A nanobody against ribosome-binding factor A

The surface this nanobody covers on ribosome-binding factor A, from Polyangiaceae, is a stretch of beta strands with neighbouring loops and a helix at one edge. It mixes charged side chains with nonpolar ones. All structures and binding effects here are inferred by computation rather than observed.

The target sequence: MGKDRSRSRAGARSGVDADSLFGGTAARKAQRKERQLCRQVQEAVSDALAALRDDVLQDVWVMDVEPAPDASRLAVIVRGGPSSPPDEVVARLERVAGYVRSEVAAAITRKRAPTLTFQVLPPEVAP

The starting nanobody, numbered sequentially along its chain: QVQLQESGGGLVQAGGSLRLSCAASGNISISGSMGWYRQAPGKEREFVAAILRSGSTYYADSVKGRFTISRDNAKNTVYLQMNSLKPEDTAVYYCASISTGYWGQGTQVTVSS

Predicted starting complex, target first:
């Protein structure tokens, strides 16, 4: 096996070069699964909020879902509608957080749903 | 141990400029969504700017066009360039990891008229 293929499962053996510091094949697969999970969660949260009969939360836009810091705890980054102050969006989300987490758990295939946190950015307000 | 450390604050005349820096150390990565917030005496902490994981940027209306958030991943540092400063920009400015909820200790910006 004289080819310089870096498919070794002993990532620790190549841990001294830049590629091993940023991961090999297994790390790239884990990153893809994490991105897929974040997309699934973003979709599930968006659907759950849209299904609520809450005039503030129906206008919430889910901008991104990010590891915070890993796949067990995700940050859901949102914006409210133009007439909804961030404090009101936060209060409404806190009241429904349990419902949203349940809908996410039902929508994904994992045995354990990640913990979700909500981070609200102010809306873009047109003059 | 401090994991987000702001610097670059100070006293500046109205119309002037400052650049704030937020250096992350330890386990903190700035590649996720990062933000700047500020708190004037007797007021609630308010959002100033954010840079998302994607690189997209967002600004409070009060600073749009005057402030620019940026990041240098190689230096593990987030910046806030503040131009055309006004007395109402006087506040303690905080760097935050939006996704993880970690905050820096803050740096004072004072804008004199």
């Amino acid at each position: 096996m004289g080819k310089d293929r870096s498919r070794s499962r002993a990532g620790a053996r190549s841990g001294v070069d830049a590629d091993s510091l940023f991961g090999g094949t297994a790390a790239r697969k884990a990153q893809r699964k994490e991105r897929q999970l974040c997309r699934q969660v973003q979709e599930a949260v968006s659907d759950a909020l849209a299904a609520l009969r809450d005039d503030v939360l129906q206008d919430v836009w889910v901008m991104d879902v990010e590891p915070a810091p890993d796949a067990s705890r995700l940050a859901v980054i949102v914006r409210g509608g133009p007439s909804s102050p961030p404090d009101e969006v936060v209060a409404r989300l806190e009241r429904v957080a349990g419902y949203v987490r349940s809908e996410v758990a039902a929508a994904i295939t994992r045995k354990r749903a990640p913990t979700l946190t909500f981070q609200v950015l102010p809306p873009e307000v047109a003059p | 141990q401090v994991q987000l450390q702001e610097s670059g604050g100070g006293l500046v005349q109205a119309g002037g400029s400052l650049r704030l820096s937020c250096a992350a150390s330890g386990n903190i990565s700035i590649s996720g969504s990062m933000g700047w917030y500020r708190q004037a005496p007797g007021k609630e902490r308010e959002f100033v700017a954010a840079i998302l994981r994607s690189g997209s940027t967002y600004y409070a209306d009060s600073v749009k066009g005057r402030f620019t958030i940026s990041r240098d991943n190689a230096k593990n540092t987030v910046y806030l360039q503040m131009n055309s400063l006004k007395p109402e920009d006087t506040a303690v400015y905080y760097c935050a990891s939006i996704s993880t909820g970690y905050w820096g200790q803050g740096t004072q910006v004072t804008v004199s008229s």

Each candidate makes replacements in the working design, the best binder so far, and is compared with it.

The binder's S33, in CDR1, hydrogen-bonds to the target's E66 through both backbone and side chain. Will S33A let the binder engage the target more strongly? No, the prediction is about the same, and serine stays. Alanine keeps the backbone bond, so the hydroxyl appears dispensable.

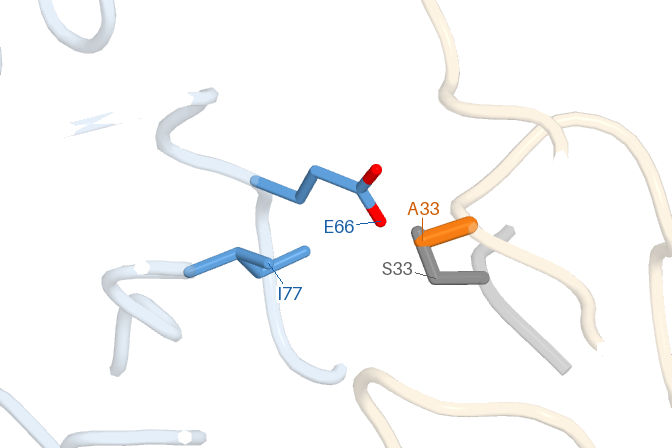
S33A beside target E66 and I77, with the old side chain gray, the new one orange and target residues blue. The close-ups each come from a single predicted structure, whose polar contacts are dashed; the text goes by what most predictions agree on, which may be fewer bonds.

What do G32V, S33G and Y58F together do to the interaction? The binder's G32 grazes target E66, S33 bonds to it, and Y58 in CDR2 rests on target M63 and R79. They are predicted to loosen it, so we drop them. No reliable pose emerges, leaving no contacts to explain why.

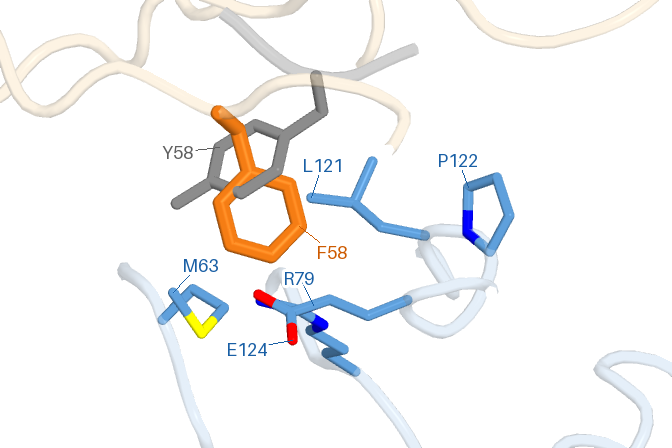
Y58F with target M63, R79, L121, P122 and E124.

Is G32F, at that glycine brushing target E66, a help, a hindrance or neither? A predicted help, and it enters the working design. The ring lies against target E66 and P67, probably covering surface that glycine leaves bare. That seems to outweigh a new approach of the binder's R53 to the target's similarly positive R35.

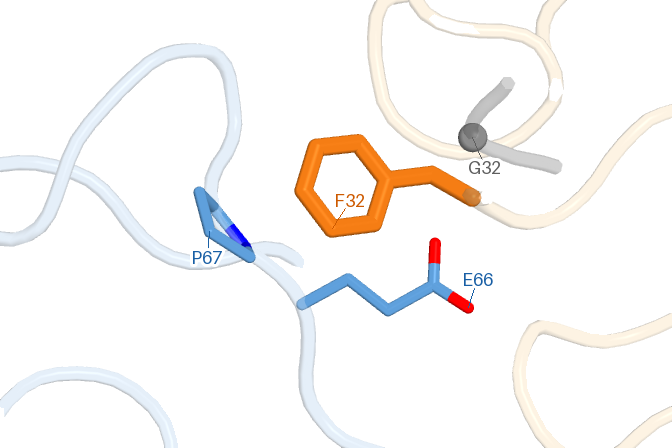
G32F with target E66 and P67.

How is binding affected by Y58E, where the tyrosine now leans on target M63? Negatively, in the model, so tyrosine remains. Glutamate touches M63 and forms a salt bridge with target R79, but also nears the negative E124, while binder R53 loses a salt bridge to target E34. The new charge pair apparently cannot cover those costs.

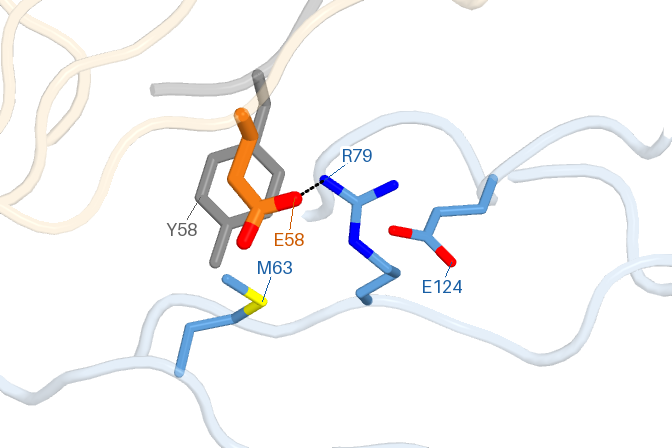
Y58E with target M63, R79 and E124.

In CDR3, the binder's I98 sits against target Q119. Will I98L give a stronger hold? No, a weaker one is predicted, and we keep isoleucine. Leucine only skims Q119 and L121, suggesting that the position of the branch matters. Binder R53 also trades target E34 for D64 and the V65 backbone.

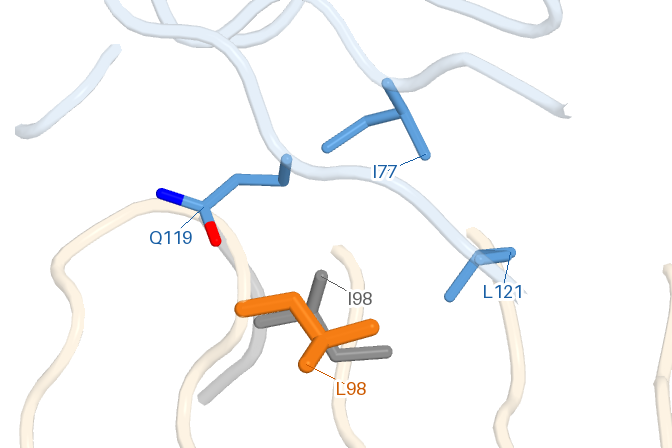
I98L with target I77, Q119 and L121.

Next door, the binder's S99 touches target E66. What does S99Y do to the interaction? It loosens it greatly in the prediction and is discarded. The model finds no convincing placement, perhaps because a large ring cannot fit where serine sits.

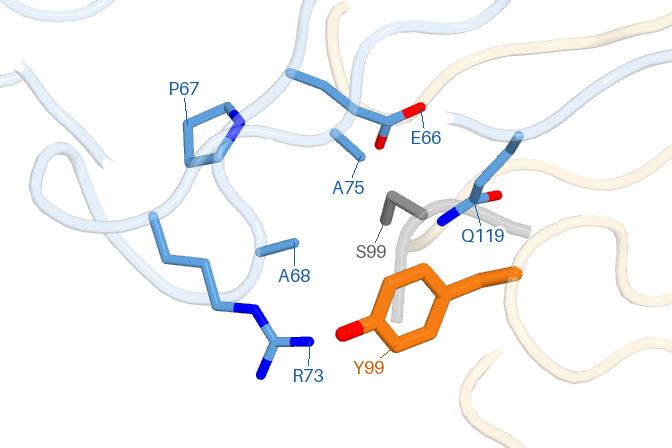
S99Y with target E66, P67, A68, R73, A75 and Q119.

The binder's S33 bonds to target E66, R53 pairs with E34 and contacts R35 and E66, and S54 brushes D64. What is your verdict on S33A, R53K and S54T? A large predicted hindrance, so none is kept. Alanine retains its backbone bond and binder S99 gains a bond to E66, but lysine shifts to a salt bridge with D64 and threonine makes no lasting contact. Since S33A alone is tolerated, suspicion falls on the other two, or on the combination.

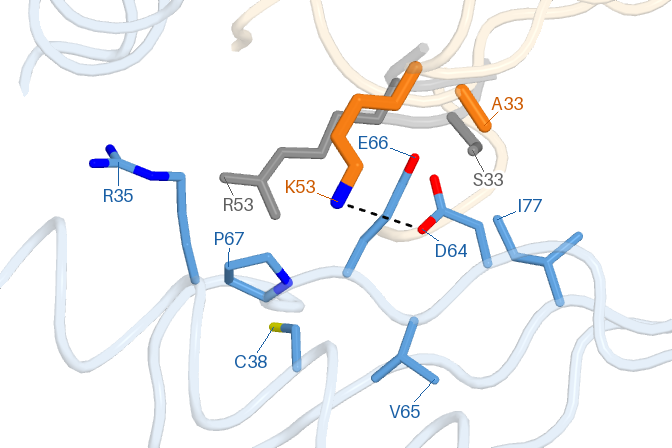
R53K and S33A with target R35, C38, D64, V65, E66, P67 and I77.

How does binding respond to F32Y, at the ring covering target E66 and P67? It hardly changes in the model, and phenylalanine stays. Tyrosine covers the same pair, so its hydroxyl seems to add little, even though binder R53 gains bonds to target D64 and the V65 backbone.

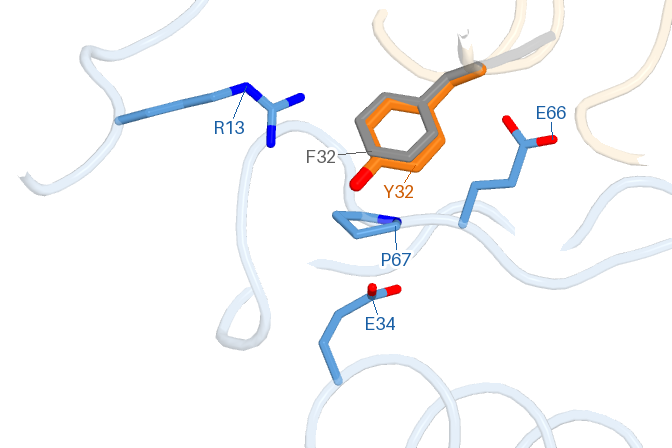
F32Y with target R13, E34, E66 and P67, the old binder laid onto the new pose.

The binder's F32 covers target E66 and P67, L52 meets M63, and R53 spans E34, R35 and E66. Will F32V, L52F and R53H strengthen engagement? No, it is expected to be about as strong, and the working design stands. Valine makes only glancing contact, and histidine lacks the salt bridge but touches E66 and bonds to D64 through its backbone. Meanwhile F52 spreads over target M63, D64, I77 and L121, and binder Y58 reaches L121, P122 and E124. Gains plausibly offset losses.

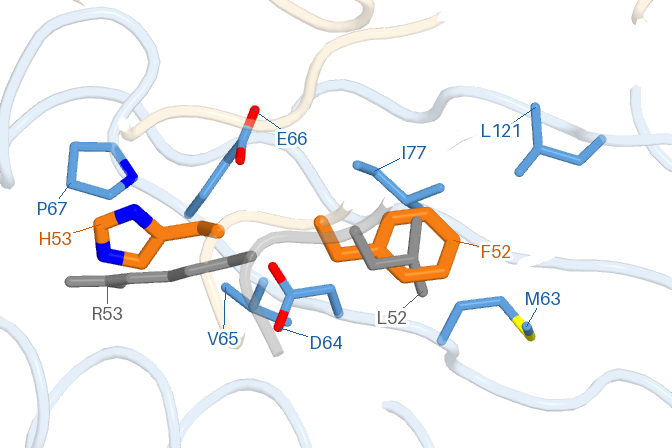
R53H and L52F with target M63, D64, V65, E66, P67, I77 and L121.

What do S56I, Y58I and G101N do to the interaction, given that only Y58 has a regular partner, target M63? They are predicted to tighten it, and all three are carried forward. I58 nestles against target R79 and L121, I56 grazes M63, and N101 has no consistent contact. A compact nonpolar side chain may suit leucine and the hydrocarbon stem of arginine, though this candidate cannot apportion credit.

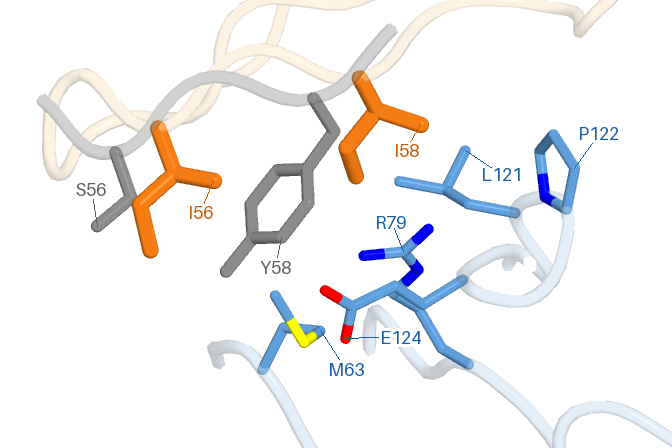
Y58I and S56I with target M63, R79, L121, P122 and E124.

The binder's I30 has no regular partner, L52 meets target M63, and S99 meets E66. Are I30T, L52I and S99A a help, a hindrance or neither? A computed help, and all join the working design. T30 stays uninvolved, I52 settles on D64, and A99 keeps E66. Binder I98 gains target L121 while T100 loses P69. The loops may seat better, but no single replacement can claim the gain.

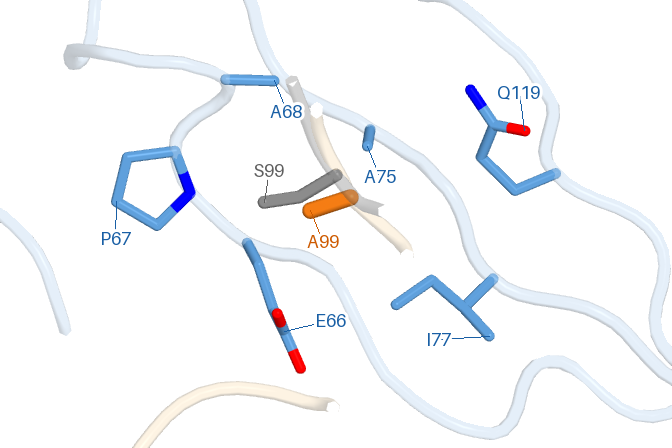
S99A with target E66, P67, A68, A75, I77 and Q119.

How is binding affected by F32Y, S33F and I58L? Here the binder's F32 covers target E66 and P67, S33 bonds to E66, and I58 lies on M63 and R79. Very negatively, by prediction, so we set them aside. No dependable pose is found. F32Y was tolerated earlier, so crowding at position 33 is a reasonable suspect, though I58L may contribute.

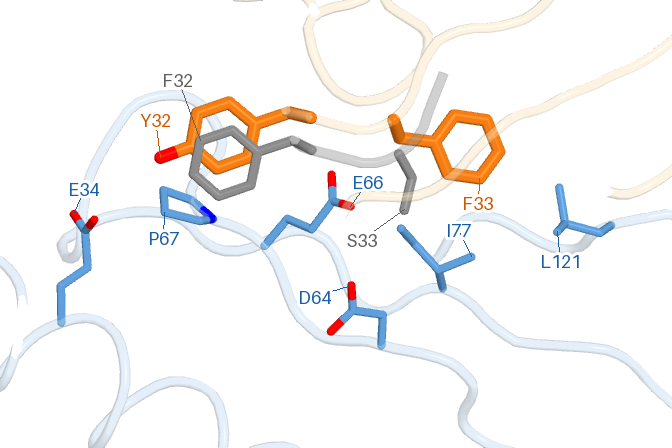
S33F and F32Y with target E34, D64, E66, P67, I77 and L121.

The binder's S33 holds target E66, I98 spans I77, Q119 and L121, and T100 touches A68. Will S33T, I98Y and T100L make it engage more strongly? No, less strongly in the model, and they are dropped. Threonine preserves both hydrogen bonds and leucine adds target P69. Tyrosine keeps L121 and bonds to Q119 through its backbone but gives up I77, while binder I52 and A99 lose their contacts. Extra bulk may be unseating the loops.

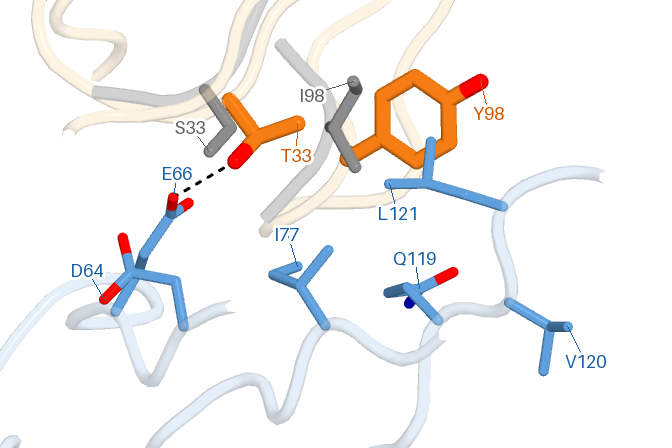
I98Y and S33T with target D64, E66, I77, Q119, V120 and L121.

The binder's F32, S33 and A99 all meet target E66, with F32 also on P67. What do F32V, S33Y and A99M do to the interaction? They loosen it sharply in the prediction and are not kept. Without a trustworthy pose we can only infer that enlarging two small residues overcrowds the area around E66.

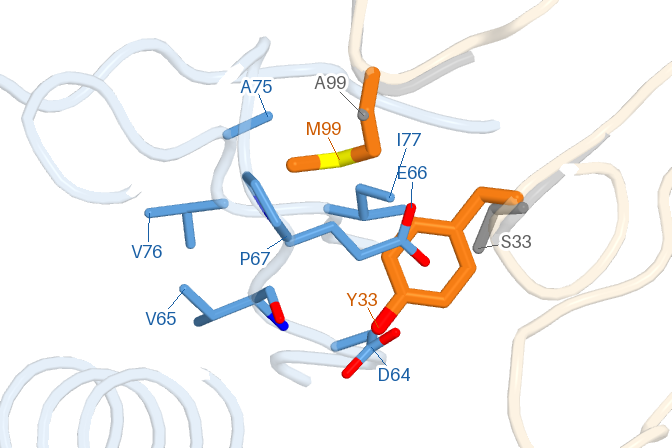
A99M and S33Y with target D64, V65, E66, P67, A75, V76 and I77, the variant laid onto the earlier design's pose.

The binder's R53 now forms salt bridges with target E34 and D64 and contacts V65 and E66, I56 grazes M63, and Y59 has no regular partner. How would you judge R53Q, I56F and Y59Q? Neither help nor hindrance in the model, so the working design stands. Q53 hydrogen-bonds to D64, F56 covers target W61 and M63, Q59 stays uninvolved, and binder A99 loses E66. Added packing, or relief from repulsion by target R35, may balance the lost salt bridges.

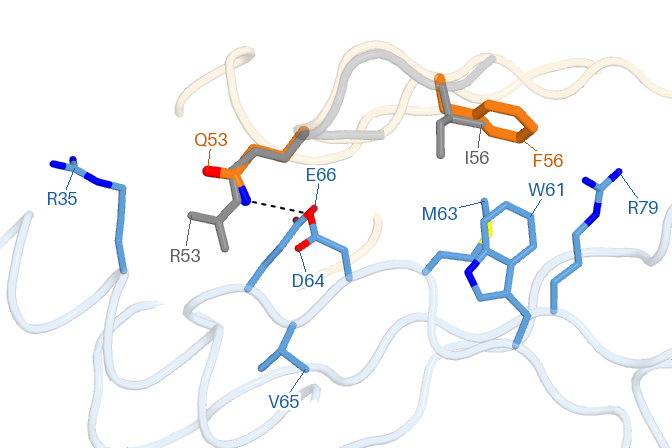
R53Q and I56F with target R35, W61, M63, D64, V65, E66 and R79.

How is binding affected by T100L alone, where threonine touches target A68? It isn't, really, according to the prediction, and threonine stays. Leucine adds target P69 to no evident benefit. This suggests that its earlier setback came from its companions, S33T and I98Y.

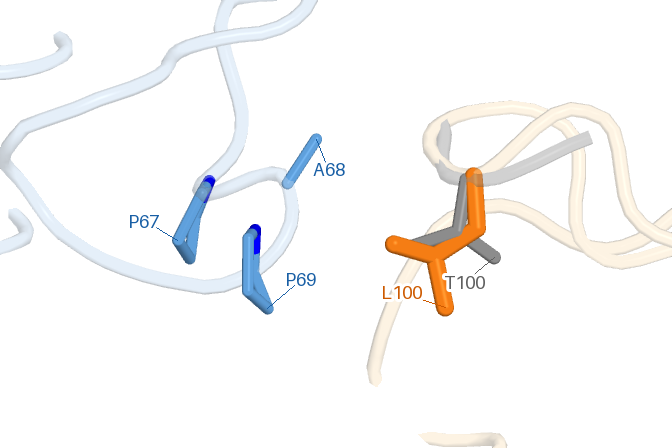
T100L with target P67, A68 and P69.

The binder's I58 rests on target M63 and R79. Will I58Y, restoring the original residue, strengthen engagement? No, weaker binding is predicted, and isoleucine stays. Tyrosine touches the same two residues, so the contacts do not explain the difference, but the reversal shows that isoleucine itself is favored here.

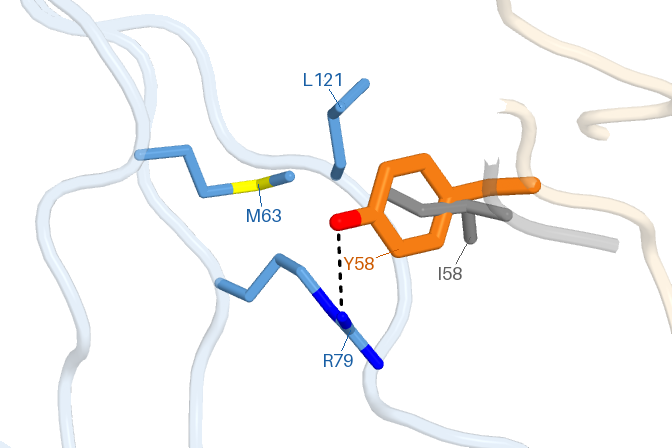
I58Y with target M63, R79 and L121.

The best design carries I30T, G32F, L52I, S56I, Y58I, S99A and G101N. It is predicted to bind far better than the start, with a confidently modelled interface.

Its sequence: QVQLQESGGGLVQAGGSLRLSCAASGNISTSFSMGWYRQAPGKEREFVAAIIRSGITIYADSVKGRFTISRDNAKNTVYLQMNSLKPEDTAVYYCASIATNYWGQGTQVTVSS

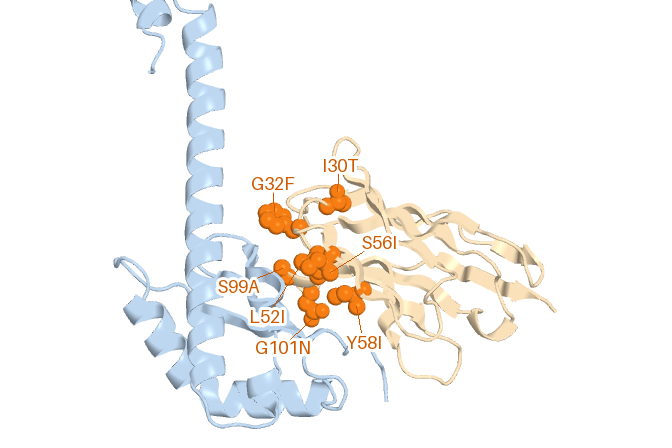
The whole final complex, with the target pale blue, the binder pale orange and side chains that differ from the start as orange spheres.

What, then, does this target want? The predictions favor a binder gathered around target E66, with an aromatic ring at binder position 32 covering E66 and P67, a small residue at 33 bonding through its backbone, and another small residue at 99. They favor isoleucine at binder 98, against target I77, Q119 and L121, and at 58, against M63 and R79. Binder I52 on target D64 and R53 between E34 and D64 complete the core, though both can change alongside other replacements without predicted loss. At the rim, binder F47, D61 and T100 touch target P122, V125 and A68.

The predictions argue against glutamate or tyrosine at binder 58, leucine at 98 and bulk at 99. Large rings at 33 also look risky, although they appear only in combinations. Throughout, a fitting shape seems to count for more than an extra contact or salt bridge.